# A nanobody against a Frankia peptidase inhibitor

The starting design is a nanobody modeled against a peptidase inhibitor family I36 protein from Frankia gtarii. It sits on a largely loop-built surface, using its framework as well as all three CDRs.

Target: PAPGFSTAPTKSGRNDGGGSATHLDGVCNLYSTGDGDLCLWYFQKYWGSHADFYVSDNNLNNNTFSSLGIGQGSQVGNNAESAWNYDQHLTARVYTGVNSTGTWGTISPSSGGDFTSTFINNVESFIWT

Starting nanobody: QVQLVESGGGLVQAGGSLRLSCAASGAISSLDAVTWFRQAPGKEREFVAAVLTEGGRTTYLPSVKGRFTISRDNAKNTVYLQMSSLKPEDTAVYYCGGANPNGIPGVNEYKYWGQGTQVTVSS

Computed backbone of the complex, before any changes:
């Protein structure tokens, strides 16, 4: 369905390539199934505007920070400084280039933090693994 | 505890200018950021501009960048929003908010808000 609005689909089938409309209600979701969003924030320490992603996203340059806060309306790609993976099972793999290119790192289930120097303001795509 | 009071709103013709003030009751340097938001009738509140206390970094909503300037005057304990080249779509109640990050994902960092000041831009 409009992927953000009904039962949560499996993460392996959830790649919409540009993803801004799916589950982008300004809320970082965690469902009773343990499925959850990856959330990215404009600033370190999970502050400022955030963007929420239920499905893998191959080009974060097509997304904007939508929640109320500093940085709202700015492009997500190359402008995220912290993240939290709300999914309880899947790892988020973040990339410095679009389409899963460049250097990559991981964010384990139910974890997050400030991006390191390689990734801060430098993430352009991610996939669920 | 910090209290914030906005002032400087009013009626102005398109192309005109206004300066909004956000005066703080406590030390404005105790906030990690001071941010202007706005809310037009029937719309959700949106971010306009912010100034960070450390380093003085400023950030703007893309549609106002180049027209609005945020600045901080620590001696007057006040943050200003200088608005130029005003357009009818800038009509809104403008709010000043103060934030300290808490390091907890999903918890709102804006605990201090002013009452708002009306800006109306006539065509």

Numbering runs sequentially along each chain, not by an antibody scheme. All structures and binding effects here are computed, and none has been tested experimentally.

The target's W47 is ringed by the nanobody's D32 and A33 (CDR1), L52 (CDR2), and P101 and E109 (CDR3). Nearby, the binder's P105 rests against target W41, Y46 and W84. Framework residues F37, R45, F47 and P62 cover the target stretch from L68 to G73. Substitutions below are always in the nanobody.

## The loops around target W47

The first variant combines P101→R, G106→E and E109→D in CDR3, and is predicted to improve binding. G106 only grazed target W41 and Y86, whereas E106 reaches target C28 and hydrogen-bonds to its backbone. The shorter D109 trades a bond to the target's G48 backbone for one to W47 itself, and R101 keeps proline's contact with that tryptophan. The new polar contacts plausibly help, though the credit cannot be divided. This becomes the working design.

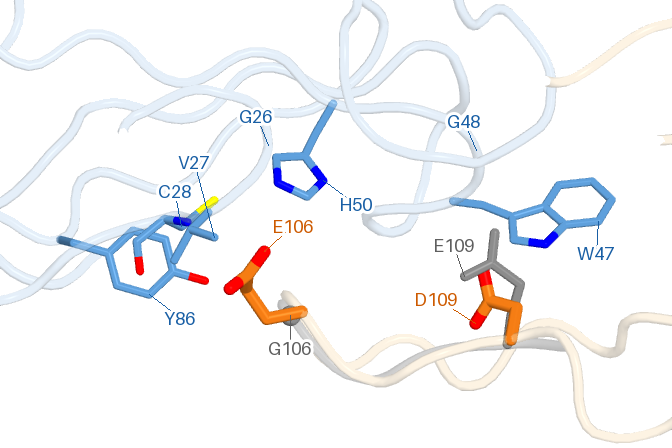
G106→E and E109→D near target C28, W47 and G48, with old side chains gray, new ones orange and target residues blue. In every panel, a dashed line is a polar contact in that particular model; the discussion ignores those that don't recur across predictions.

The calculation also favors D32→S with I104→E. Serine lies against target W47 as aspartate did, but without putting a charge beside the ring. In CDR3, E104 brushes target K45 and Y46, where isoleucine had no lasting contact, and may suit the lysine's positive charge. Both are carried forward.

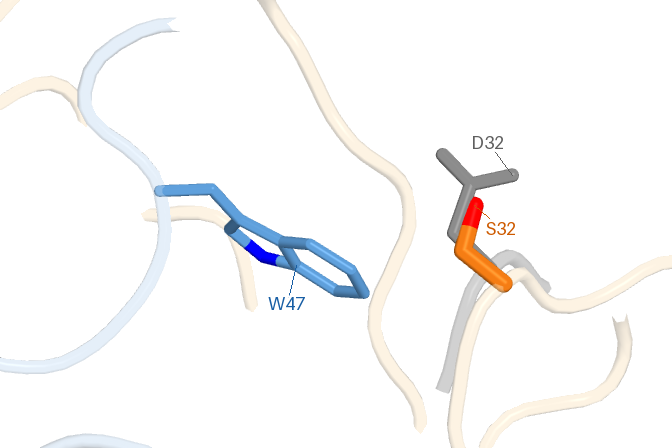
D32→S beside target W47.

## CDR2 and its neighbors

Together, R57→Y, A99→V and E104→D are predicted to impair binding severely. The model cannot place this variant reliably. Tyrosine cannot keep R57's salt bridge to target E81, valine adds bulk near target W47, and aspartate shortens the reach toward target K45, but the cause is unresolved.

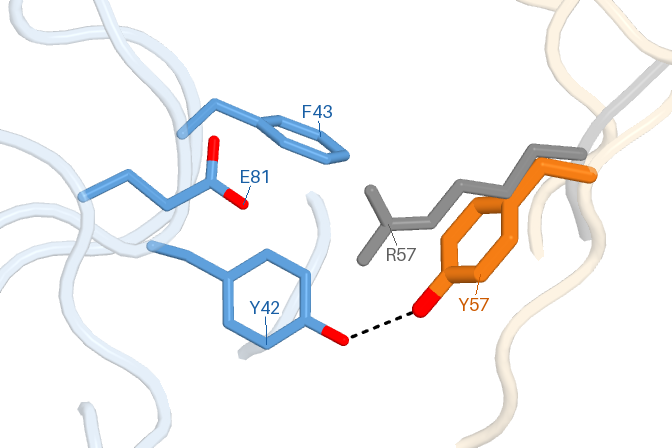
R57→Y with target Y42, F43 and E81.

Pairing A50→S with R57→K is predicted to strengthen binding. S50 keeps alanine's contact with target I70, while K57 gives up the E81 salt bridge and finds no stable partner. The contacts do not explain the gain, but they suggest that the bridge is dispensable. Both substitutions join the working design.

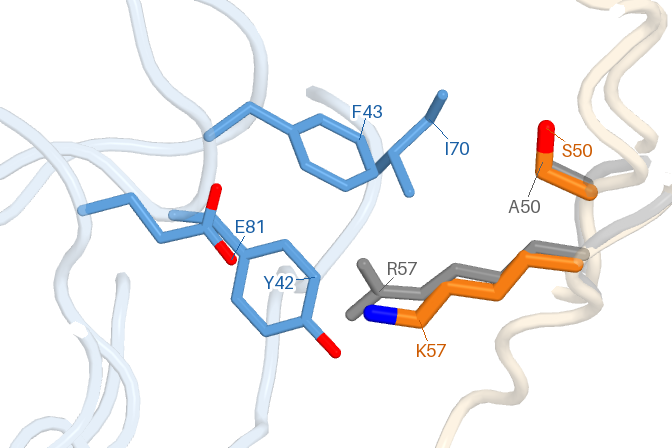
R57→K and A50→S with target Y42, F43, I70 and E81.

## Between target C28 and W47

E106→W with D109→Y is strongly disfavored by the calculation. No dependable binding arrangement emerges. The two acids were hydrogen-bonded to target C28 and W47, and large aromatic rings probably cannot reproduce those bonds in the same space.

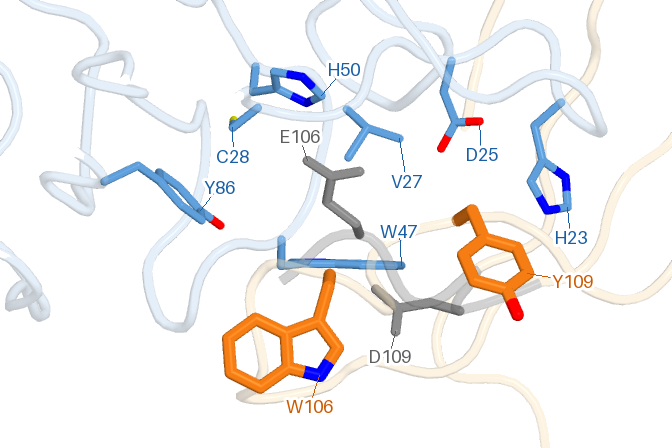
E106→W and D109→Y near target C28, W47, H50 and Y86.

The next variant, S32→P with G103→A, is predicted to weaken binding sharply. P32 leaves target W47, and A103 loses glycine's light touch on target K45 and Y46. The binder's E106 also separates from C28, and its R45 from L68. Both substitutions restrict the backbone, so altered loop shapes could explain such widespread losses.

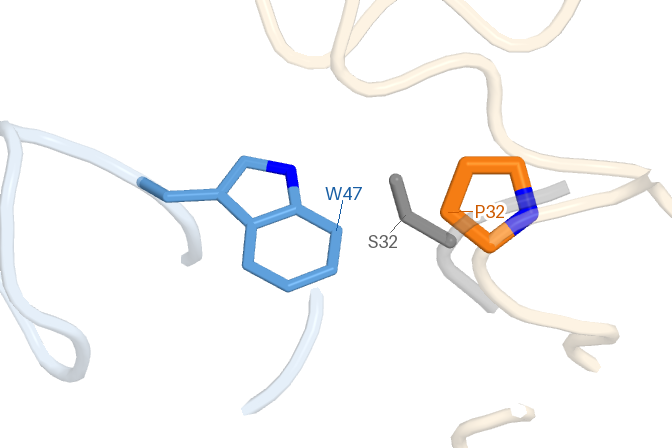
S32→P beside target W47.

With L52→Q and Y110→F, binding is predicted to be greatly impaired. Leucine fitted against target F43 and W47, which the polar glutamine only skims. In CDR3, F110 makes fuller contact with target I70 than tyrosine did, but E106 loses C28. Better packing at one spot apparently cannot offset the losses.

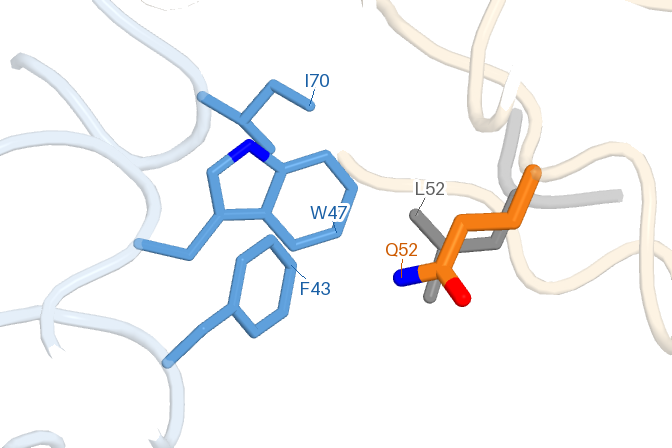
L52→Q with target F43, W47 and I70.

Restoring two starting residues, S32→D and S50→A, is predicted to weaken binding. They still touch target W47 and I70, respectively, yet E106's hydrogen bond to C28 disappears. At least one of the serines seems useful, possibly through how the nanobody is seated.

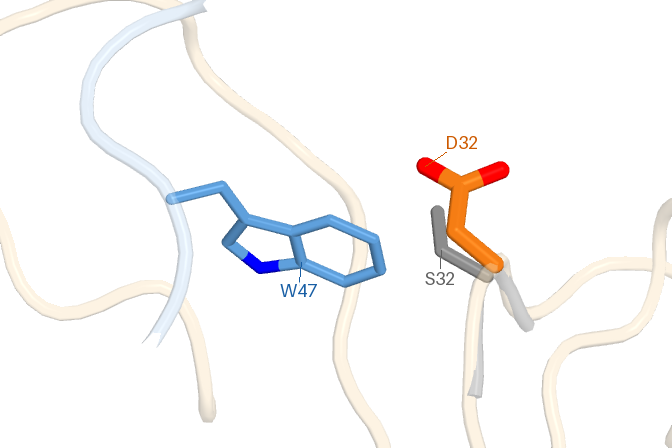
S32→D beside target W47.

## CDR3 across the aromatic patch

The calculation heavily disfavors G103→R with P105→I. Neither new residue keeps a stable contact, so proline's packing against target W41 and Y46 is gone, and E106's hold on C28 goes too. Isoleucine is hydrophobic but lacks proline's ring, and arginine lacks glycine's backbone freedom, so the loop may no longer adopt the same shape.

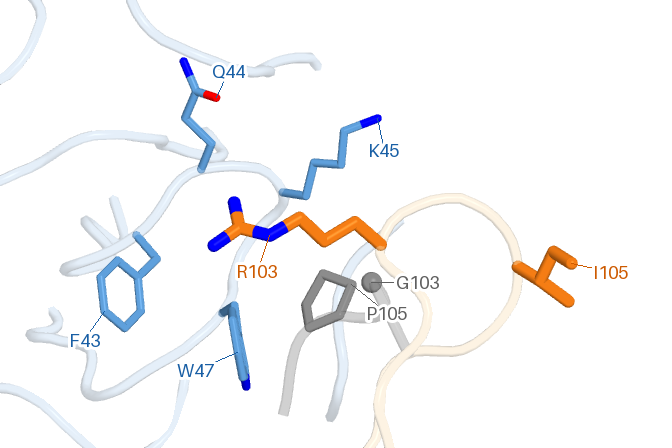
P105→I and G103→R with target F43, Q44, K45 and W47, the old binder laid onto the new pose.

Two tryptophans, D109→W and Y110→W, are predicted to impair binding substantially. W109 lies on target I70 instead of bonding to W47, and W110 moves from the edge of I70 to L68. The binder's P62 gains target S74, but its R45 loses L68 and P105 leaves W41 and Y46. The rings appear to find hydrophobic partners at the expense of the existing fit.

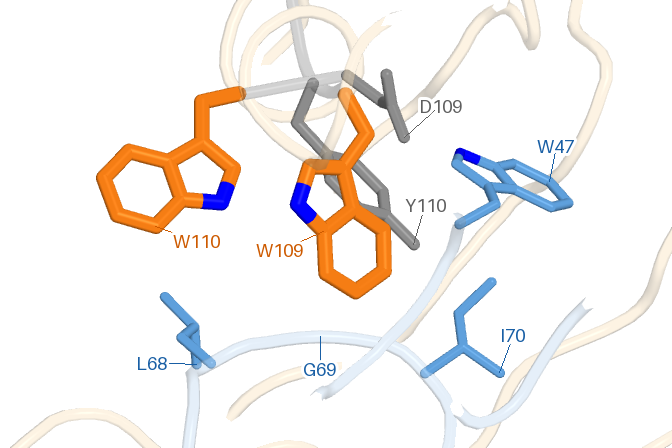
D109→W and Y110→W with target W47, L68, G69 and I70.

## The F43 and C28 sides of the target site

A variant carrying S32→D, L52→I and E106→G is disfavored by the calculation. D32 stays on target W47, and I52 preserves leucine's contacts with F43 and W47. Glycine, however, gives up the C28 bond and only grazes target G26, W41 and Y86. That is the most visible loss, though the other substitutions may contribute.

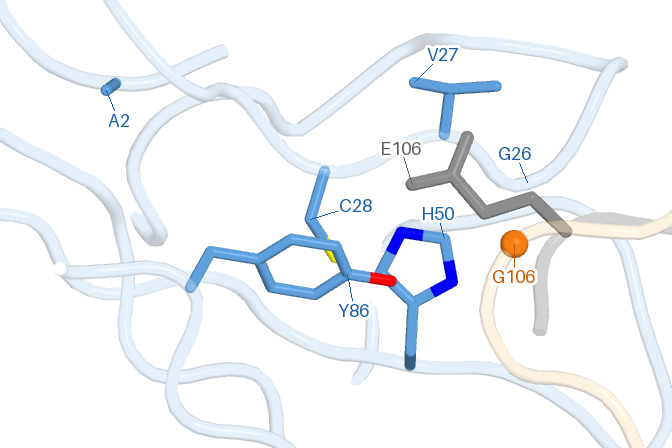
E106→G near target G26, V27, C28 and Y86.

Combining S32→V with E106→M is predicted to weaken binding greatly. The model finds no trustworthy placement. Methionine has roughly glutamate's reach but no carboxylate to bond with the target's C28 backbone, while valine brings a branched side chain next to target W47. Either could be responsible.

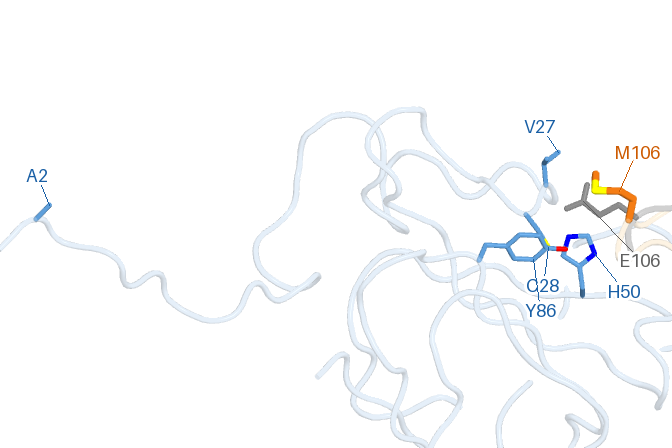
E106→M near target V27, C28, H50 and Y86.

For S32→D with L52→G, the calculation is strongly unfavorable. Glycine has no side chain to set against target F43 and W47, D32 loses W47, and D109's hydrogen bond to it breaks. The binder's K57 and A99 pick up F43 and W47, respectively, apparently without compensating. Since D32 kept its contact in earlier variants, the missing leucine is the likelier cause.

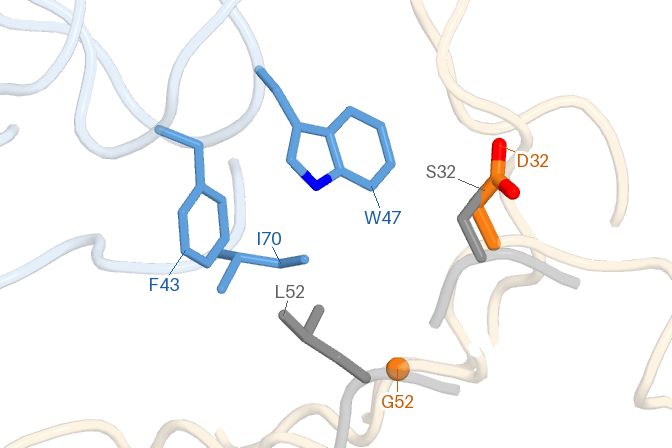
L52→G and S32→D with target F43, W47 and I70.

L52→F with Y110→R is also predicted to impair binding severely. The complex is too uncertain to assign contacts. Phenylalanine may be too large for leucine's place against target F43 and W47, and arginine brings a charge near the hydrophobic target I70.

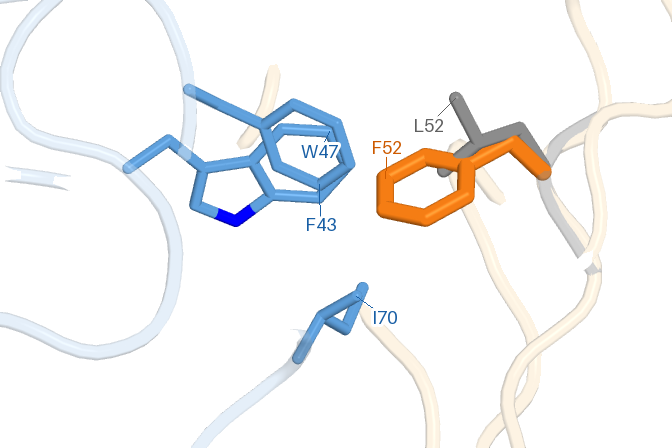
L52→F with target F43, W47 and I70, the variant laid onto the earlier design's pose.

## The target loop from K45 to G48

G103→P with D109→E is predicted to weaken binding markedly. E109 keeps the packing and hydrogen bond to target W47 and adds a bond to the G48 backbone, while P103 grazes target K45 but no longer Y46. These contacts do not account for so large a drop. Strain from replacing glycine with proline is one possibility.

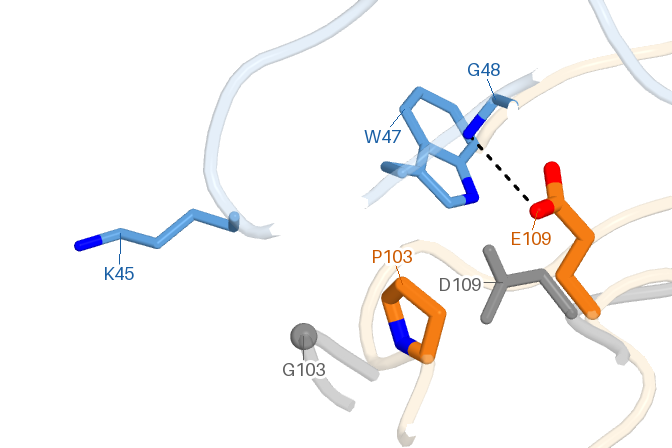
D109→E and G103→P with target K45, W47 and G48.

The calculation strongly disfavors L52→Y with D109→A. Again the nanobody has no reliable position. Tyrosine may crowd target F43 and W47, while alanine cannot supply aspartate's hydrogen bond, so the tryptophan's surroundings change in two places at once.

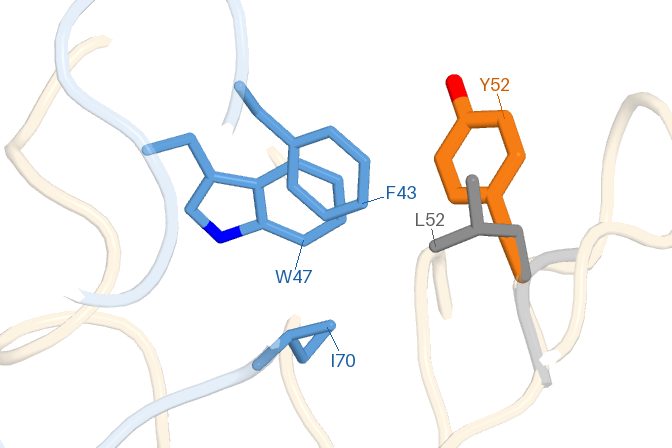
L52→Y with target F43, W47 and I70, the variant laid onto the earlier design's pose.

Introducing R101→Q, G103→K and E106→K is predicted to impair binding greatly. In the working design R101 lies against target K45 and W47, but glutamine holds neither, and K103 has no stable partner. K106 abandons C28 and merely brushes target Y46, while the binder's S32 loses W47. Two added lysines may be poorly suited to a loop that passes target K45.

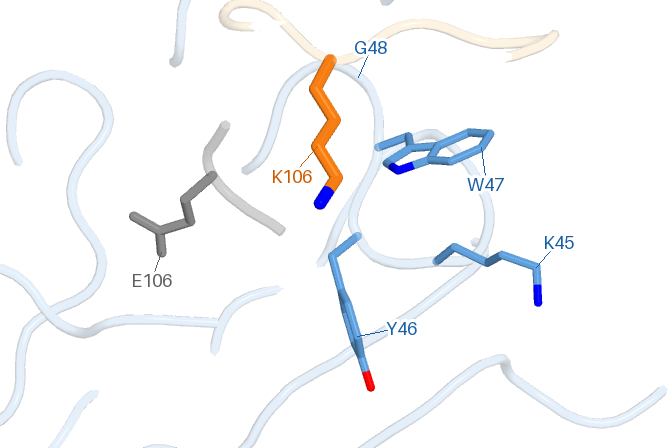
E106→K with target K45, Y46, W47 and G48, the old binder laid onto the new pose.

## The whole interface

The best design carries D32→S, A50→S, R57→K, P101→R, I104→E, G106→E and E109→D. The calculation favors it over the start by a large margin and models its interface with confidence.

Final nanobody: QVQLVESGGGLVQAGGSLRLSCAASGAISSLSAVTWFRQAPGKEREFVASVLTEGGKTTYLPSVKGRFTISRDNAKNTVYLQMSSLKPEDTAVYYCGGANRNGEPEVNDYKYWGQGTQVTVSS

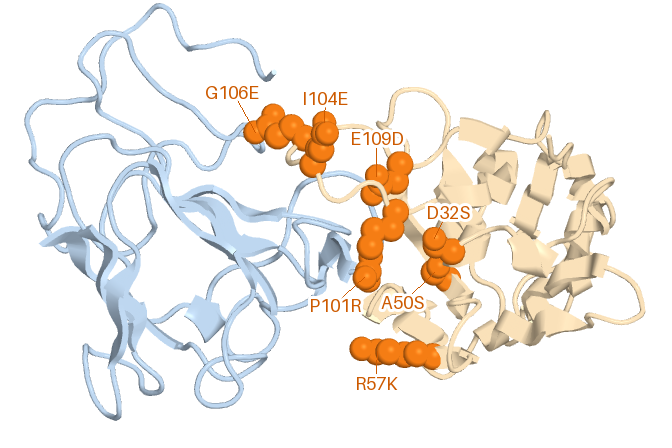
The final complex, with the target pale blue, the binder pale orange and side chains that differ from the start as orange spheres.

The predictions favor a close fit around target W47, supplied by the binder's S32, A33, L52, R101 and D109. Position 52 appears to need a medium-sized aliphatic side chain that also reaches target F43. Position 109 suits a short acid that hydrogen-bonds to the tryptophan, and position 32 a small, uncharged polar residue.

Elsewhere in CDR3, they favor glutamate at 106 to reach the target's C28 backbone, proline at 105 against target W41 and Y46, and glycine at 103. The binder's F37, R45, F47, S50, T59 and P62 cover the target's L68 to G73 stretch, though only position 50 among these was varied.

The changes to avoid, by these predictions, are aromatic, polar or absent side chains at 52, loss of the acids at 106 and 109, and replacement of G103 or P105. Every substitution was tried alongside others, so these preferences are inferred from recurring patterns.